Client: Which surface of the target does this nanobody cover? The target is a head-tail adaptor protein from Clostridiaceae: MKGNEYYKKYIEKLINANPTDITIKRQVKTDDGYGGETVTTTSHSIKGHLYSKKTVRELLDISGQRTAFAAVAAEKLLCLPTEDIEEGDTFTVENRKYKVSLVKNYLDICQQIELTVIKT

The starting binder is: QVQLQESGGGLVQAGGSLRLSCAASGNNVKYAYMGWYRQAPGKEREFVAGIFLEFEFYADSVKGRFTISRDNAKNTVYLQMNSLKPEDTAVYYCAAQWEDDYYEYWGQGTQVTVSS

Structure prediction before any mutation:
């Protein structure tokens, strides 16, 4: 078995053991044929694993000198490659609204999604 | 151009510990699918542990006893093996793959022998 097949298998297990069902909201702009556009919001469901990652960052000034350390928690979504998710999509989980800021694709193994939390 | 070099194998008594190292050159382990595999005599090679992104994966037979980790500054992946058992005796291989590289890379292997 190739190495990436093992990682795909374990990623699938992780998602299926810790699932979050997500309703994606996506704005779609369509040319109205008269020089304007219409905006519609579509929705569809995906499944993923919503999680938090702590990162310790060096804080640098403009000269590149270290000024401090910070612990930053970032929320991310892990989903299978077949899930339909794009930058700019939004969704709400447990009264927290998220916007998809970056989609990182890893071949046939997974998509790792960076999120921005919109305060309410 | 990618090369993987395992080290840290040896002979150890049951209940003991070893730490295996896999030093990589030619590519950055931070972005690799890195793993440890083992092969005992007369058996097929089996997955032991893997690290990808911030996730660690373990075969059921080693969960709770083995820990995989990555040191990006040294471009090295480790396998800390605790509570070793005679059935852990095998040649241990490091393997790596990058998403932008078709080939899967393997080290030469390091022998781990656990005596009772």
């Amino acid at each position: 078995m190739k190495g990436n097949e093992y990682y795909k298998k374990y990623i699938e297990k992780l998602i299926n053991a810790n699932p979050t069902d997500i309703t994606i909201k996506r704005q779609v702009k369509t040319d109205d044929g008269y020089g304007g556009e219409t905006v519609t919001t579509t929705s569809h469901s995906i499944k993923g694993h919503l999680y938090s990652k702590k990162t310790v960052r060096e804080l640098l000034d403009i000269s590149g000198q270290r000024t401090a350390f910070a612990a930053v928690a970032a929320e991310k979504l892990l989903c299978l490659p077949t899930e339909d998710i794009e930058e700019g999509d939004t969704f709400t989980v447990e009264n927290r609204k998220y916007k998809v800021s970056l989609v990182k694709n890893y071949l046939d193994i997974c998509q790792q999604i960076e999120l921005t939390v919109i305060k309410t | 151009q990618v090369q993987l070099q395992e080290s840290g194998g040896g002979l150890v008594q049951a209940g003991g510990s070893l730490r295996l190292s896999c030093a990589a050159s030619g590519n950055n382990v931070k972005y690799a699918y890195m793993g440890w595999y083992r092969q005992a005599p007369g058996k097929e090679r089996e997955f032991v542990a893997g690290i990808f992104l911030e996730f660690e994966f373990y075969a059921d037979s080693v969960k709770g006893r083995f820990t995989i980790s990555r040191d990006n500054a040294k471009n090295t992946v480790y396998l800390q093996m605790n509570s070793l058992k005679p059935e852990d005796t095998a040649v241990y291989y490091c393997a790596a793959q990058w998403e932008d590289d078709y080939y899967e890379y393997w080290g030469q292997g390091t022998q781990v022998t656990v005596s009772s």

Consultant: It covers a tyrosine-rich helix carrying Y6, Y7, Y10, I11 and L14, strand residues including Y51, K53 and K76, and the stretch from Y106 to Q112. Numbering is sequential along each chain, not by an antibody scheme. Every structure and effect on binding here is computed, not measured.

Client: What does F to L at position 55 do?

Consultant: It gives a predicted loss, so the starting design remains our baseline, the best so far. In CDR2, F55 rests against the target's L14, Y51 and L78, whereas the mutant cannot be placed reliably. Leucine may be too small for that hydrophobic patch.

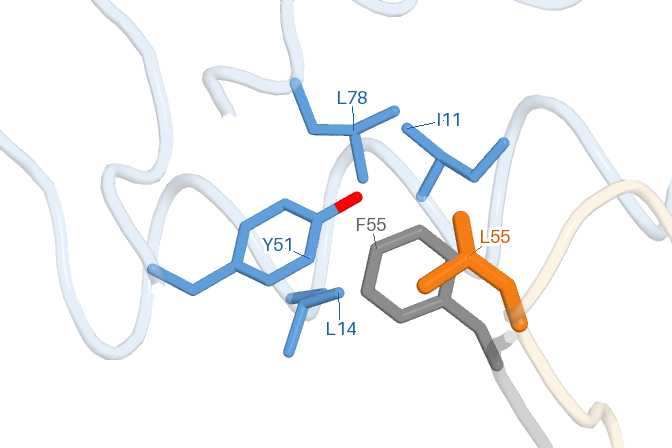
F to L at position 55, with the old side chain gray, the new one orange, and target I11, L14, Y51 and L78 blue. These views use one predicted model apiece and draw its polar contacts as dashes; the discussion ignores those that don't recur across predictions.

Client: And F to P at position 57?

Consultant: That is a predicted gain, and it becomes the baseline. This CDR2 residue keeps target Y7 and Y10 and trades I11 for Y6. The binder's F52 picks up I11, though it releases target Y106. A smaller side chain may let the loop settle better against the helix.

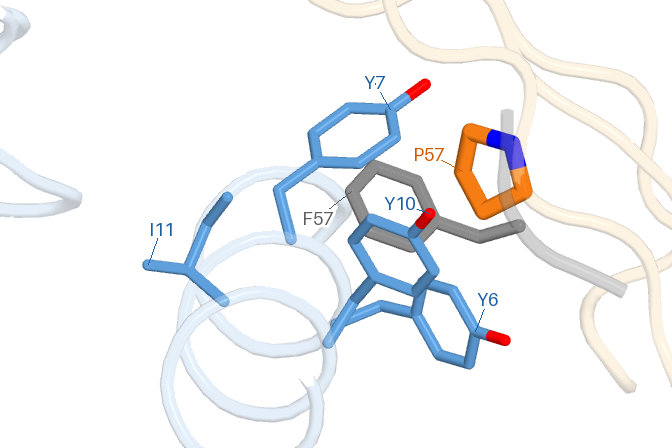
F to P at position 57, beside target Y6, Y7, Y10 and I11.

Client: What about I to T at position 51?

Consultant: Predicted binding is about the same, so isoleucine stays. Either residue at this CDR2 position only grazes target Y7, leaving little contact to alter.

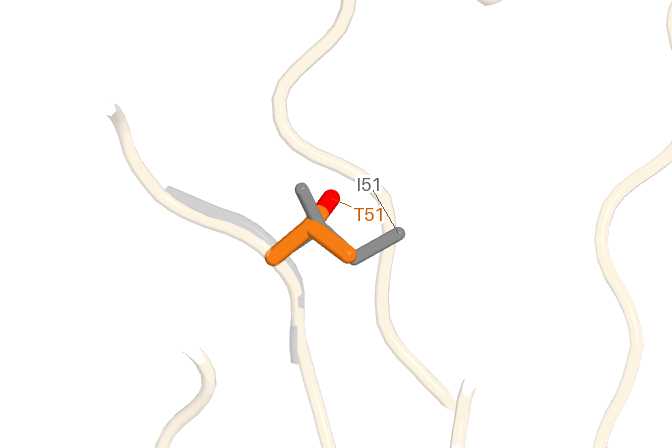
I to T at position 51, with no target residue near enough to draw.

Client: Suppose we pair G to R at position 35 with F to Y at position 52?

Consultant: The predicted loss is large. In the baseline, G35 of CDR1 lies just at target Y7, while F52 of CDR2 contacts Y7, I11, I109 and C110. The mutant has no dependable pose. Arginine could crowd Y7, or the new hydroxyl could suit its nonpolar surroundings poorly, but the two edits cannot be separated.

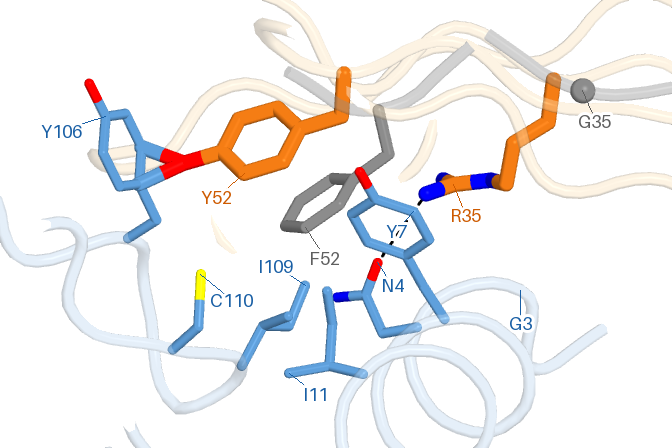
G to R at position 35 and F to Y at position 52, near target Y7, I11, I109 and C110.

Client: How does P to L at position 57 fare?

Consultant: It is predicted to be neutral, and proline stays. Leucine touches the same target Y6, Y7 and Y10. That suggests the earlier gain owed more to replacing the bulky phenylalanine than to proline's rigidity.

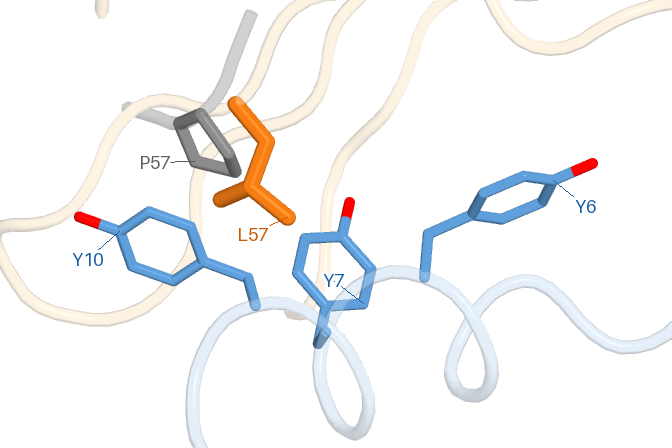
P to L at position 57, beside target Y6, Y7 and Y10.

Client: And E to Y at position 99, in CDR3?

Consultant: No real change is predicted, so the baseline holds. Glutamate skims target N105, Y106 and L107. Tyrosine leans on Y106, but the binder's Y33 loses its own contact there, so the two may cancel.

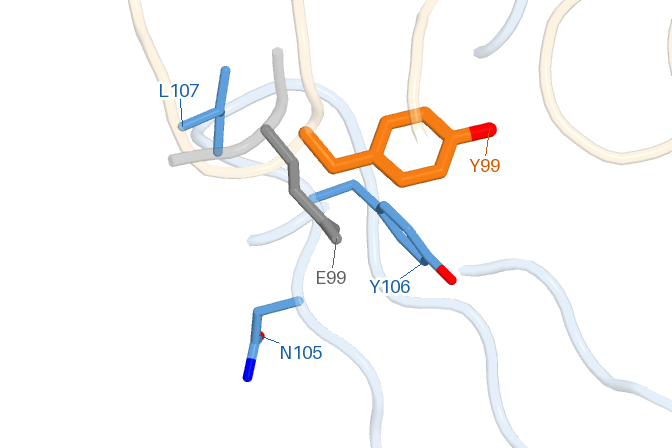
E to Y at position 99, with target N105, Y106 and L107.

Client: What about Y to F at position 33 with L to M at position 53?

Consultant: The pair comes out level in predicted binding and is not kept. In CDR1, F33 retains target Y106 and I109 and adds Y7. In CDR2, M53 retains Y106 and adds Q112. Meanwhile the binder's F52 loses I109 and C110, so contact seems merely redistributed.

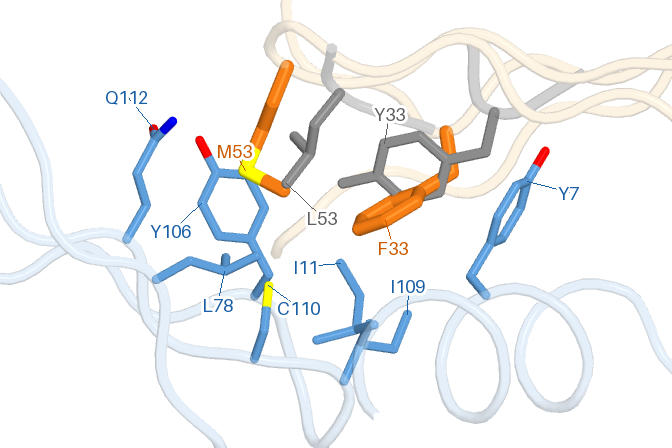
Y to F at position 33 and L to M at position 53, near target Y7, Y106, I109 and Q112.

Client: What happens with F to P at position 55?

Consultant: A loss is predicted. The baseline's ring spans target Y10, L14, Y51 and L78, and with proline no trustworthy arrangement emerges. Like leucine, proline probably cannot replace that broad aromatic face.

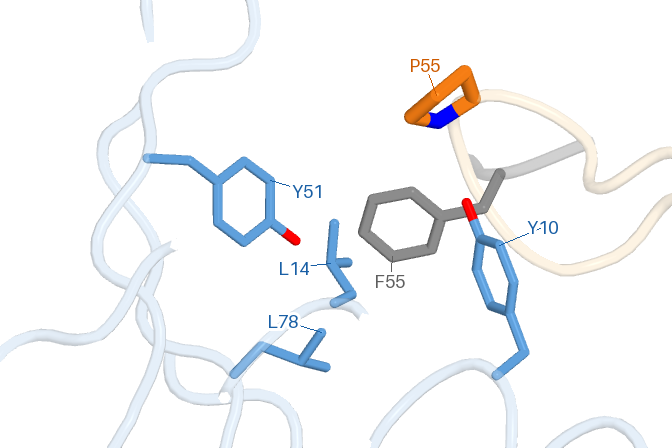
F to P at position 55, laid onto the earlier design's pose, with target Y10, L14, Y51 and L78.

Client: And F to I at position 52?

Consultant: The prediction hardly moves, so phenylalanine remains in the baseline. Isoleucine holds target Y7 and I109 but gives up I11 and C110, while the binder's framework Y37 reaches target G3. An aromatic ring appears dispensable here.

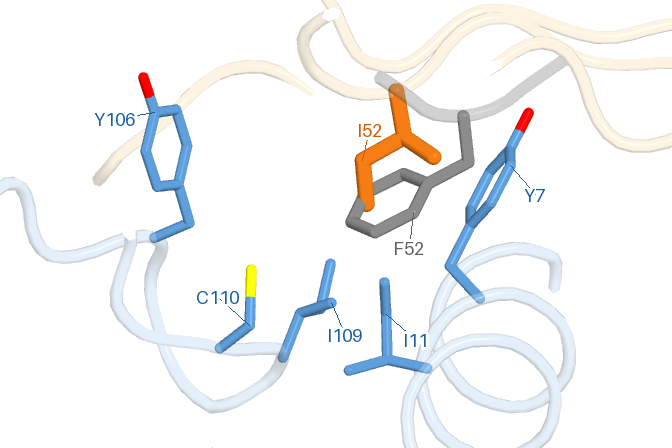
F to I at position 52, among target Y7, I11, Y106, I109 and C110.

Client: How about F to G at position 55 with E to M at position 99?

Consultant: Together they bring a large predicted loss, and the mutant's placement is uncertain. Glycine removes the ring that covered target Y10, L14, Y51 and L78, whereas the binder's E99 made only glancing contact. The other position 55 mutants make glycine the likelier cause, though methionine's share is unknown.

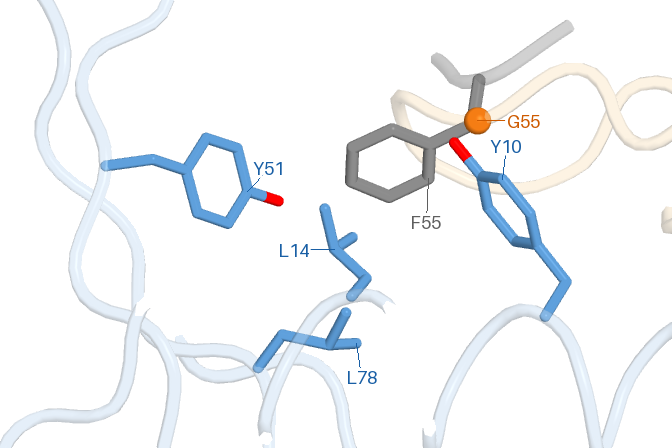
F to G at position 55, with target Y10, L14, Y51 and L78.

Client: What does M to L at position 34 do?

Consultant: It leaves predicted binding essentially unchanged, and methionine stays. This CDR1 residue hydrogen bonds to target Y7 through its backbone, which leucine does equally well.

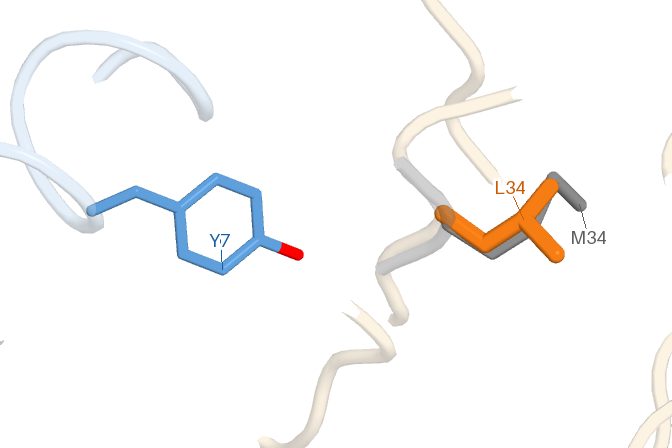
M to L at position 34, beside target Y7.

Client: And A to L at position 32 with E to K at position 99?

Consultant: This mutant earns a predicted gain, and both edits enter the baseline. In CDR1, alanine had no steady contact, but leucine reaches target Y106 and L107. Lysine at 99 only brushes Y106. The binder's Y33 shifts from Y106 toward target G3 and N4, hydrogen bonding to the N4 backbone, while its neighbor M34 loses the bond to Y7. The added hydrophobic contact is a plausible cause, but neither edit appears alone.

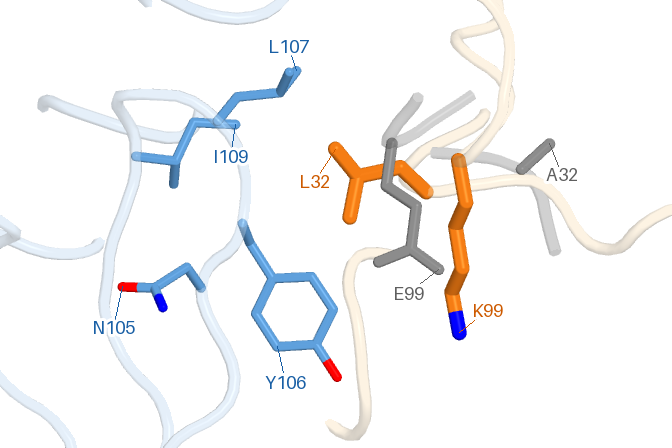
A to L at position 32 and E to K at position 99, with target N105, Y106, L107 and I109.

Client: What does F to I at position 52 do on this baseline?

Consultant: Here it yields a predicted gain and is carried forward. Isoleucine keeps target Y7 and I11, adds Y10, and leaves I109 and C110. The binder's L32 takes up I109, and its framework Y37 and R45 reach target M1. The same edit was neutral before, so context matters: perhaps L32 now covers I109 and frees residue 52 to sit on the helix.

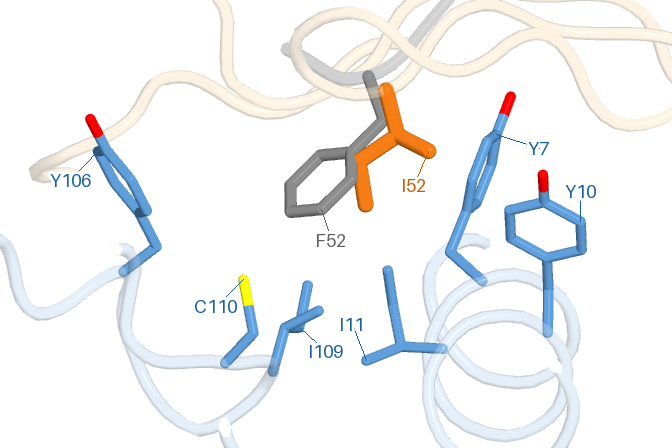
F to I at position 52, among target Y7, Y10, I11, Y106, I109 and C110.

Client: What about Y to H at position 33?

Consultant: The prediction is a tie, so tyrosine stays. Tyrosine contacts target N4, Y7 and I109 and bonds to the N4 backbone. Histidine keeps Y7 and a hydrogen bond to N4. A smaller polar ring seems sufficient, even though some contacts elsewhere with target M1, K2 and G3 lapse.

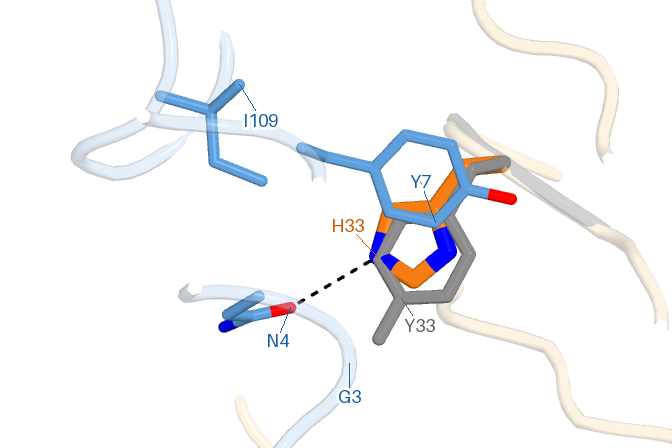
Y to H at position 33, with target G3, N4, Y7 and I109.

Client: And Y to K at position 33?

Consultant: That one is a predicted loss. Lysine still touches target N4, Y7 and I109 and bonds to N4, so its own contacts don't explain it. Elsewhere, contacts with target M1 and K2 lapse, as with histidine, and the binder's I52 also loses target Y10. A ring may support this region better than a flexible, charged chain.

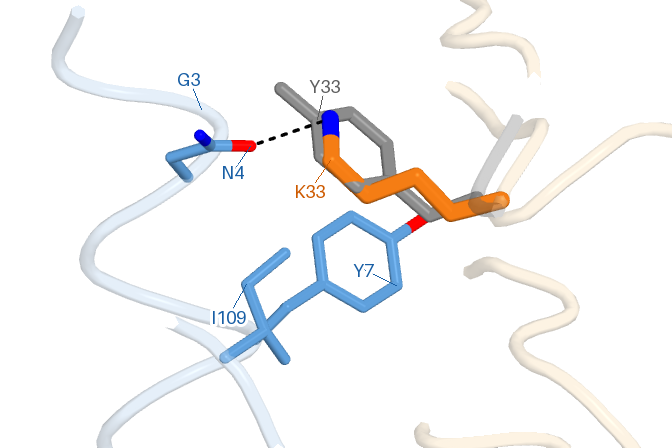
Y to K at position 33, with target G3, N4, Y7 and I109.

Client: How does I to T at position 51 fare on this baseline?

Consultant: Again no difference is predicted, and it is not adopted. Both side chains remain at the fringe of target Y7.

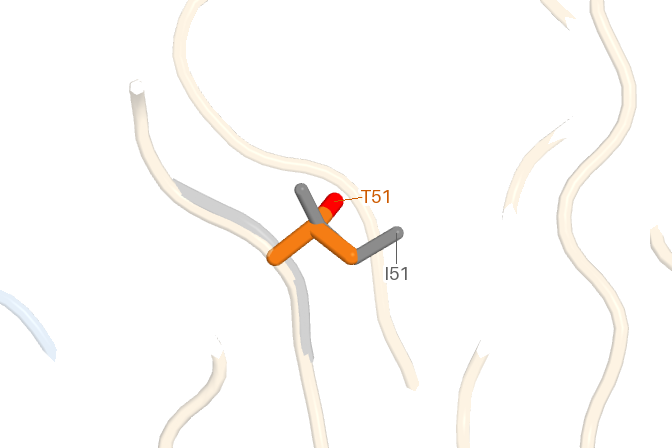
I to T at position 51, with no target residue close enough to show.

Client: What about M to I at position 34 with Q to M at position 97?

Consultant: Predicted binding holds steady, as does the baseline. Residue 34 still just grazes target Y7, and residue 97 in CDR3 lies against target L107 either way. Some contacts elsewhere with target K2, G3 and I109 drop out at no evident cost.

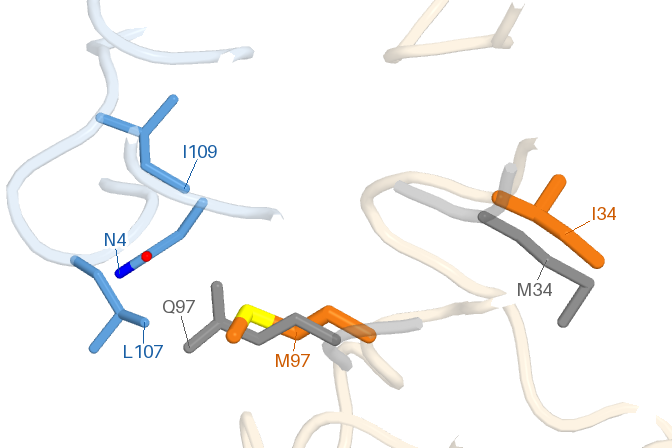
M to I at position 34 and Q to M at position 97, with target N4, L107 and I109.

Client: And G to D at position 50?

Consultant: It produces a large predicted loss. This CDR2 glycine lightly touches target Y7, and the aspartate mutant finds no convincing pose. There is probably little room for a side chain, especially a charged one that would have to shed water.

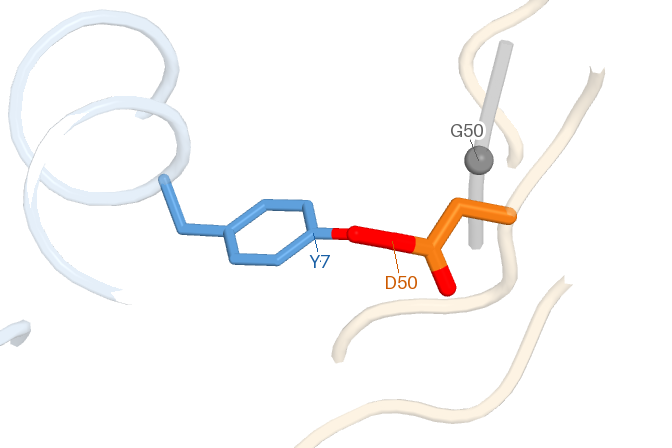
G to D at position 50, beside target Y7.

Client: Which design comes out best overall?

Consultant: The one combining A to L at position 32, F to I at position 52, F to P at position 57 and E to K at position 99. It shows a large predicted gain over the start, with moderate confidence in the modelled interface.

Its sequence is: QVQLQESGGGLVQAGGSLRLSCAASGNNVKYLYMGWYRQAPGKEREFVAGIILEFEPYADSVKGRFTISRDNAKNTVYLQMNSLKPEDTAVYYCAAQWKDDYYEYWGQGTQVTVSS

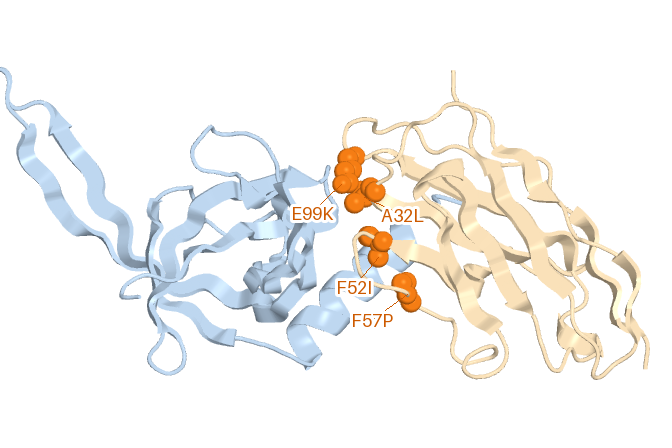
The whole final complex, with the target pale blue, the binder pale orange, and side chains that differ from the start as orange spheres.

Client: So what does this target want from a binder?

Consultant: The predictions favor a largely hydrophobic CDR2: phenylalanine at 55 over target Y10, L14, Y51 and L78, and proline or leucine at 57 against the helix. Isoleucine at 52 helps once the binder has L32 and K99, with L32 covering target Y106, L107 and I109. A ring at 33 suits target N4 and Y7. The binder's E54 forms modelled salt bridges with target K53 and K76, and its E104 bonds to target G3 and N4, though no mutant probes either.

The predictions disfavor shrinking residue 55, lysine at 33 and aspartate at 50, as well as arginine at 35 combined with tyrosine at 52. Binder positions 34, 51 and 97 tolerate the edits tried, without predicted benefit.